Engineer: The target is a DUF6314 domain-containing protein from Alphaproteobacteria.

Target sequence: MSVLDRFEGRWALKRDIFDLDSNWTGKLVGEAVFRRVGDWLELNERGTLKFAGLQAMEATRRYLWTSRDGLIDVHFDDERFFHRFDPSLPVAEASHLCEADLYDVRYVFDDADHWRAEWRVVGPRKDYRMVSRHSR

Starting nanobody, numbered sequentially along its chain: QVQLQESGGGLVQAGGSLRLSCAASGFTVSKYNMGWYRQAPGKEREFVAAIFLDGLGLYADSVKGRFTISRDNAKNTVYLQMNSLKPEDTAVYYCAASTTLGGEEWDYWGQGTQVTVSS

Analyst: Each mutation's effect is inferred from predicted structures, so structures and outcomes alike are computed, not measured.

Engineer: The first round changes L to S at position 101 in the binder's CDR3, where leucine has no consistent target contact. What happens?

Analyst: The variant is a better predicted binder and becomes the parent. Serine only grazes target K126, so the contacts leave the gain unexplained.

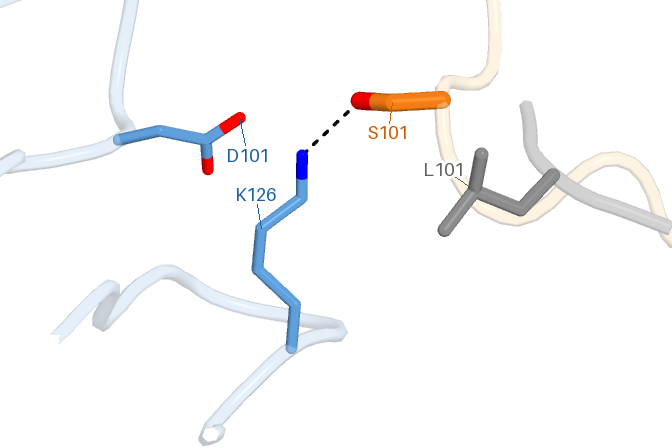
L to S at position 101 near target D101 and K126, with the old side chain overlaid in gray, the new one orange and the target blue. These views use one predicted model apiece and draw its polar contacts as dashes; the description keeps to bonds found in a majority of the models.

Engineer: Next come G to R at position 57 in CDR2 and E to R at position 104 in CDR3. The glycine pairs backbones with target T60, while the glutamate has no regular partner.

Analyst: Together they are expected to help, and both carry forward. Binder R57 keeps the backbone hydrogen bond and adds a salt bridge to target D77, while binder R104 brushes target W24. Either mutation could be responsible.

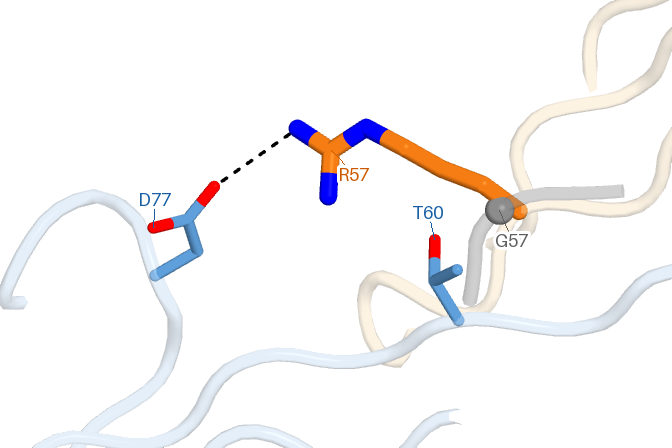
G to R at position 57, with target T60 and D77.

Engineer: What about L to K at position 58? This CDR2 leucine rests against target L49, M57 and A59.

Analyst: It is predicted to weaken binding greatly, so leucine stays. No reliable pose emerges, probably because this hydrophobic patch cannot accommodate a buried charge.

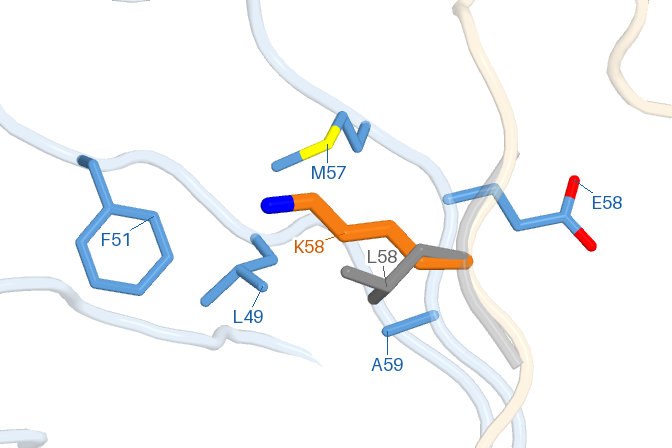
L to K at position 58, overlaid on the parent's pose beside target L49, M57 and A59.

Engineer: And G to F at position 102, a CDR3 site with no stable contact?

Analyst: That is predicted to strengthen binding and joins the parent. The ring meets target I17, F51 and Y128, likely covering unused hydrophobic surface. Other contacts shift too: binder D54 gains a backbone hydrogen bond to target Y63, and binder R104 a salt bridge to target D19.

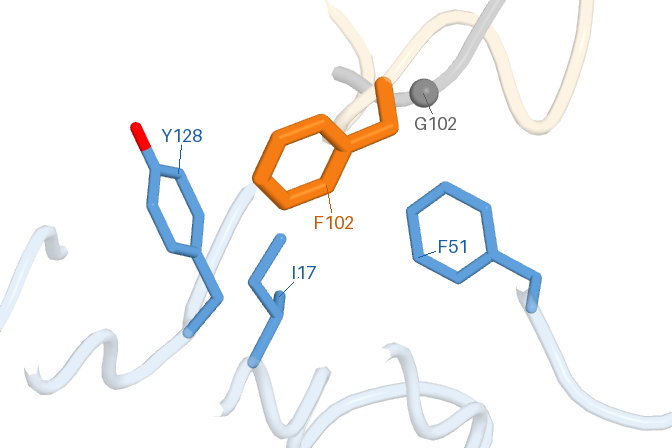
G to F at position 102, with target I17, F51 and Y128.

Engineer: In CDR2, how does G to Y at position 55 fare? Glycine lightly touches target T60 and R61.

Analyst: It gives a poorer predicted binder and is dropped. Tyrosine lies against target F76, D77 and D78, hydrogen bonding to the last, but binder T99 loses its backbone bond to target K126. Fitting the large ring may disturb the interface.

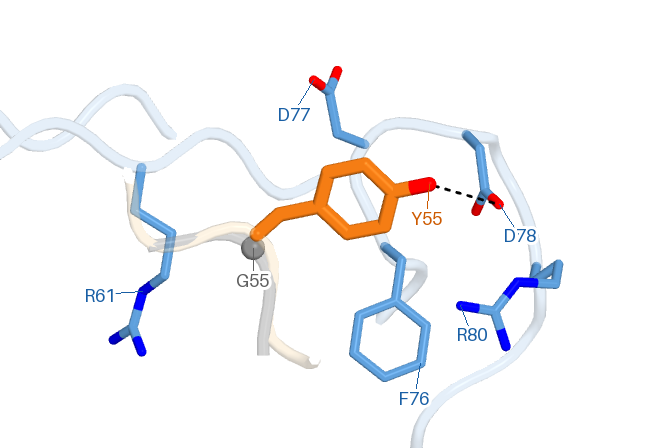
G to Y at position 55, with target F76, D77 and D78.

Engineer: This round changes F to Y at position 102, where the ring contacts target I17, F51 and Y128.

Analyst: Predicted binding is about the same, and phenylalanine stays. Tyrosine reaches the same residues, suggesting that the ring matters and the hydroxyl adds little.

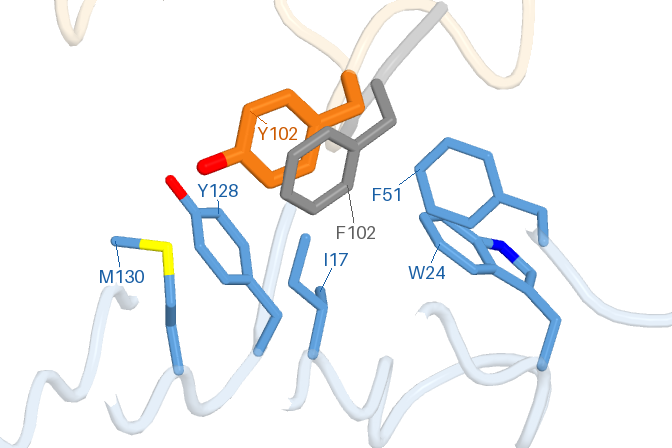
F to Y at position 102, with target I17, F51 and Y128.

Engineer: What of L to P at position 53? This CDR2 leucine skims target F76, D101, Y103 and K126.

Analyst: It is expected to help and carries forward. Proline also makes only glancing contact, though binder K31 now meets target C98. Its restricted backbone may favor a useful loop shape.

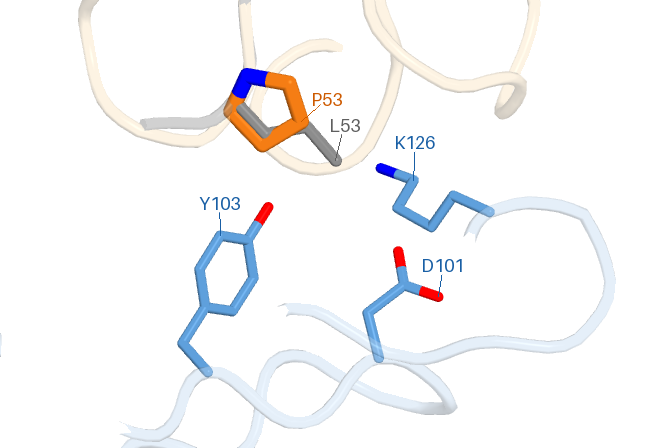
L to P at position 53, with target D101, Y103 and K126.

Engineer: Next door is D to Y at position 54. Aspartate has a salt bridge to target R61 and a backbone hydrogen bond to target Y63.

Analyst: This is expected to hurt, so aspartate remains. Tyrosine keeps the backbone bond and leans on target Y103, which apparently cannot make up for the lost charge pair.

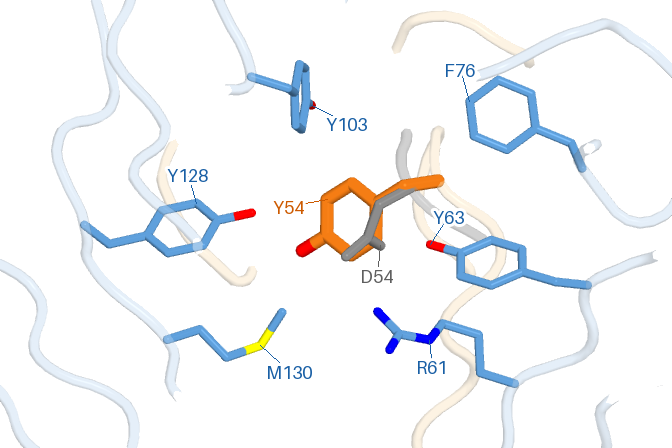
D to Y at position 54, with target R61, Y63 and Y103.

Engineer: How about G to T at position 55, replacing the glycine that grazes target T60 and R61?

Analyst: Predicted binding hardly changes, and the parent stands. Threonine hydrogen bonds to the backbone of target R62 and touches target F76 and D77. It may fit more easily than tyrosine because it is smaller.

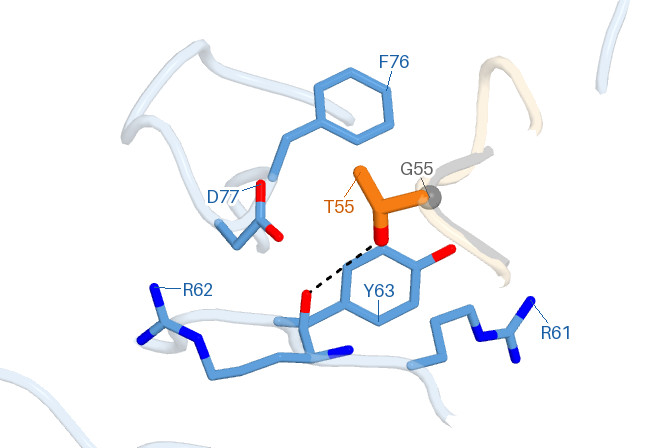
G to T at position 55, with target R62, F76 and D77.

Engineer: Now L to D at position 56 comes with E to Q at position 105. The CDR2 leucine brushes target A59, T60 and R61, and the CDR3 glutamate forms a salt bridge with target R125.

Analyst: The result is a far poorer predicted binder and is discarded. Its pose is uncertain. A charge near hydrophobic surface, the loss of the salt bridge, or both could be the cause.

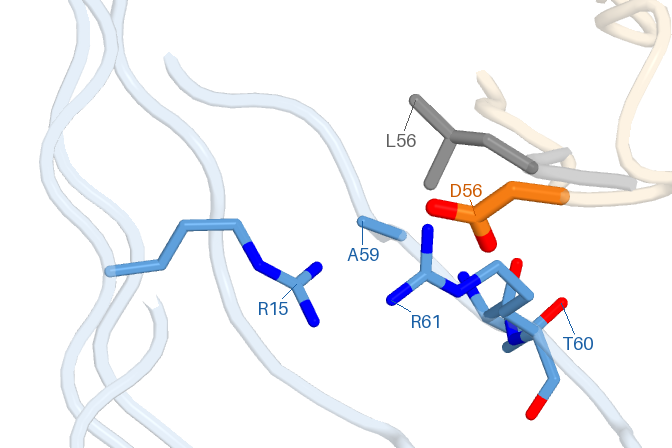
L to D at position 56, overlaid on the parent's pose beside target A59, T60 and R61.

Engineer: Suppose D to Y at position 54 accompanies S to K at position 101. Aspartate engages target R61 and Y63, and serine now hydrogen bonds to target D19.

Analyst: The pair is predicted to weaken binding sharply, and neither stays. Tyrosine contacts target F76, C98 and Y103, and lysine pairs with target D21, but the salt bridges to target R61, D19 and R125 disappear. The drop exceeds that for tyrosine alone, suggesting that lysine unsettles CDR3 in this combination.

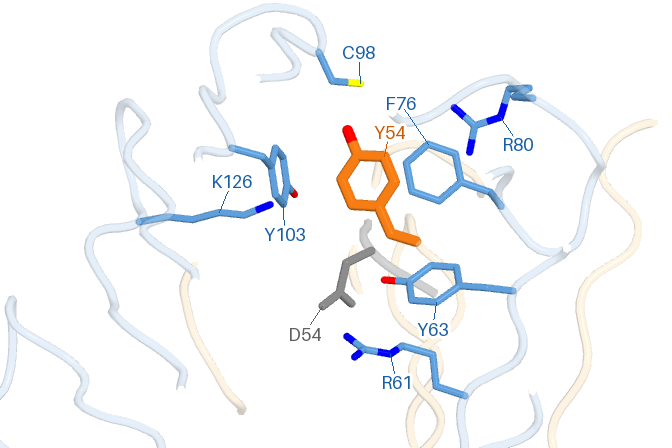
D to Y at position 54, with target F76, C98 and Y103.

Engineer: What about G to D at position 55 with Y to N at position 59, both in CDR2? Glycine skims target T60 and R61, while tyrosine pairs backbones with target E58.

Analyst: They are expected to make little difference and are not kept. Aspartate touches target F76 and bonds to the backbone of target D77. Asparagine preserves the backbone pairing, which seems not to need the ring.

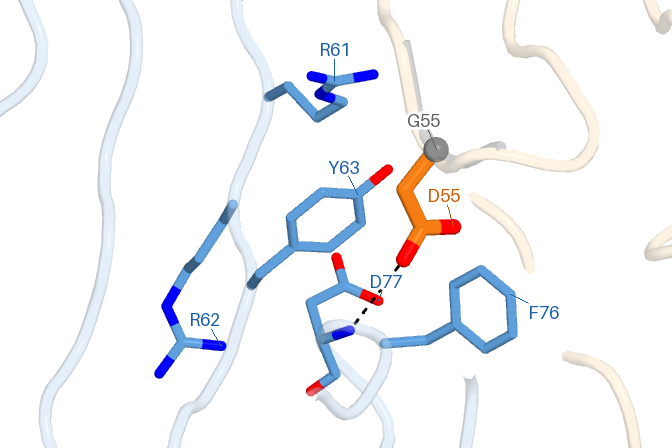
G to D at position 55, with target F76 and D77.

Engineer: Then comes R to H at position 104. Arginine has a salt bridge to target D19 and lies against target S22 and W24.

Analyst: It is a comparable predicted binder, so arginine stays. Histidine retains the packing without the salt bridge, which therefore looks dispensable.

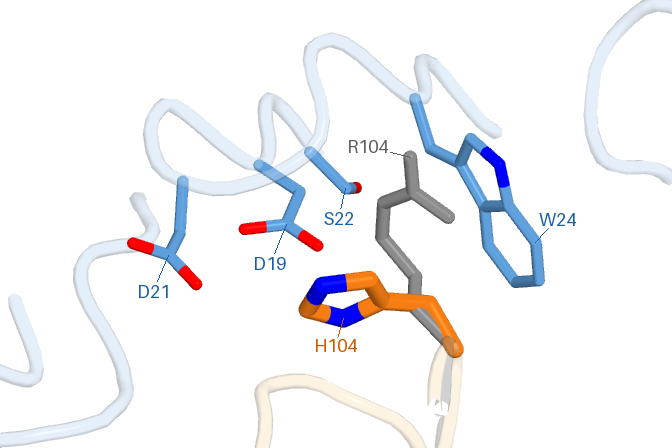
R to H at position 104, with target D19, S22 and W24.

Engineer: This round combines K to N at position 31 in CDR1 with L to W at position 56. Lysine contacts target C98 and pairs with target E99, while leucine grazes target A59, T60 and R61.

Analyst: Predicted binding stays level, and the parent is retained. Asparagine trades the salt bridge for a hydrogen bond. Tryptophan reaches a broad surface including target I17, L28, L49 and M130. The effects may cancel, or the extra packing may bring little.

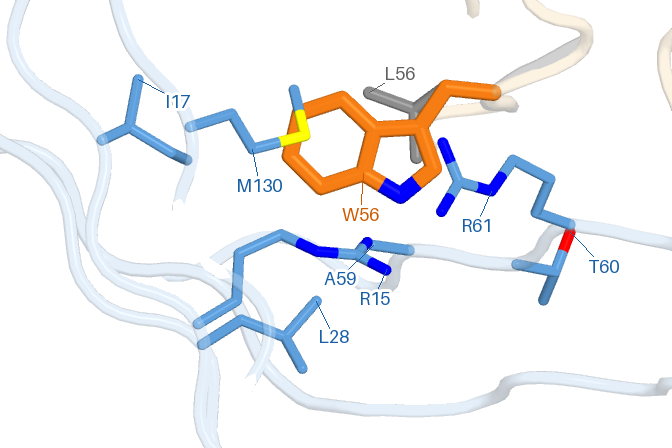
L to W at position 56, with target I17, L28, A59 and M130.

Engineer: And P to F at position 53 with R to L at position 57? Proline brushes target F76, Y103 and K126, and arginine engages target T60 and D77.

Analyst: Together they are expected to hurt and are dropped. Phenylalanine settles against target F76 and Y103. Leucine keeps the backbone pairing but loses the salt bridge, and hydrogen bonds to target Y63 and D19 also go. A reshaped CDR2 is plausible, though neither mutation is isolated.

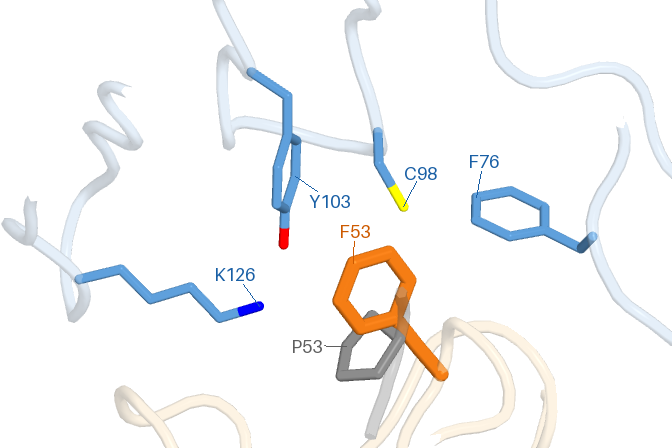
P to F at position 53, with target F76 and Y103.

Engineer: How about R to S at position 57 with D to Y at position 107? Arginine contacts target T60 and D77, and the CDR3 aspartate has a salt bridge to target R125.

Analyst: The variant is a similar predicted binder and is not adopted. Serine keeps the backbone pairing, and tyrosine rests on and hydrogen bonds to target R125. Both salt bridges seem replaceable, although tyrosine may be compensating.

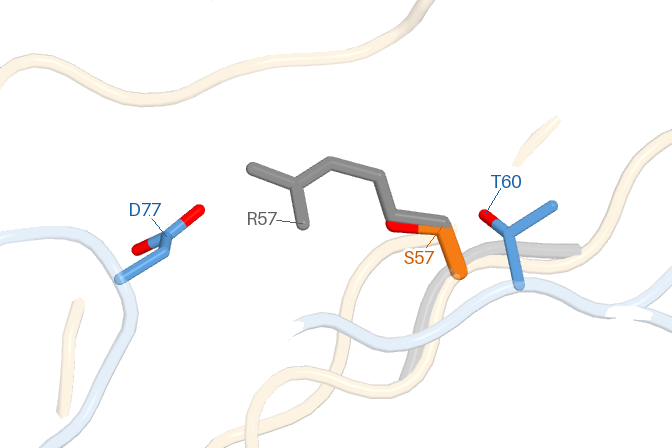
R to S at position 57, with target T60 and D77.

Engineer: What does R to I at position 104 do, given arginine's contacts with target D19, S22 and W24?

Analyst: Predicted binding is essentially unchanged, and arginine remains. Isoleucine touches only target W24, the contact it shares with arginine and histidine, again suggesting that charge is optional here.

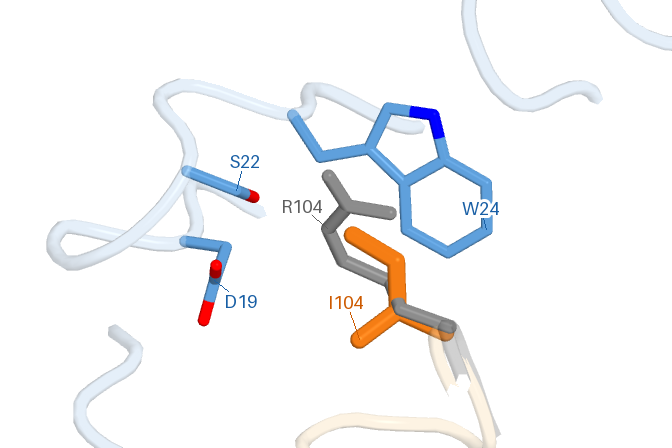
R to I at position 104, with target D19, S22 and W24.

Engineer: Which design ranks highest overall?

Analyst: The one with L to P at position 53, G to R at position 57, L to S at position 101, G to F at position 102 and E to R at position 104. It is a far better predicted binder than the start, with a confidently modelled interface.

Its sequence: QVQLQESGGGLVQAGGSLRLSCAASGFTVSKYNMGWYRQAPGKEREFVAAIFPDGLRLYADSVKGRFTISRDNAKNTVYLQMNSLKPEDTAVYYCAASTTSFGREWDYWGQGTQVTVSS

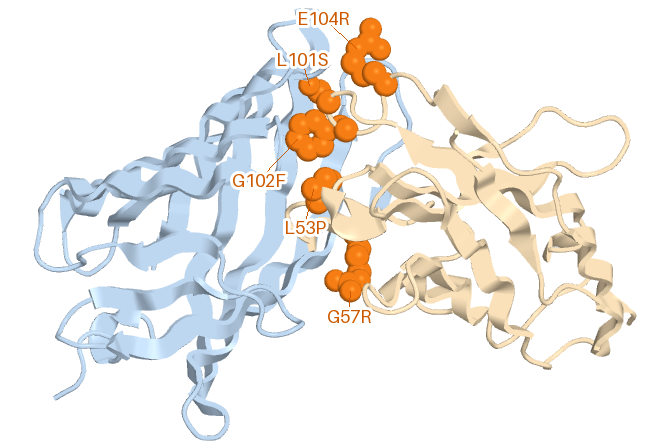
The final complex, with the target pale blue, the binder pale orange and the mutated side chains as orange spheres.

Engineer: What does this target want from a binder?

Analyst: The predictions favor a CDR2 whose backbone at positions 57 and 59 pairs with target T60 and E58, with leucine at 58 covering target L49, M57 and A59. They also favor proline at binder position 53 and aspartate at 54, facing target R61. In CDR3, they prefer serine at 101 and an aromatic ring at 102 against target I17, F51 and Y128. Binder position 104 accepts varied side chains on target W24, while binder E105 and D107 pair with target R125.

They argue against lysine at binder position 58, tyrosine at 54 or 55, aspartate at 56 combined with glutamine at 105, and phenylalanine at 53 combined with leucine at 57. Extra contacts alone do not ensure stronger predicted binding.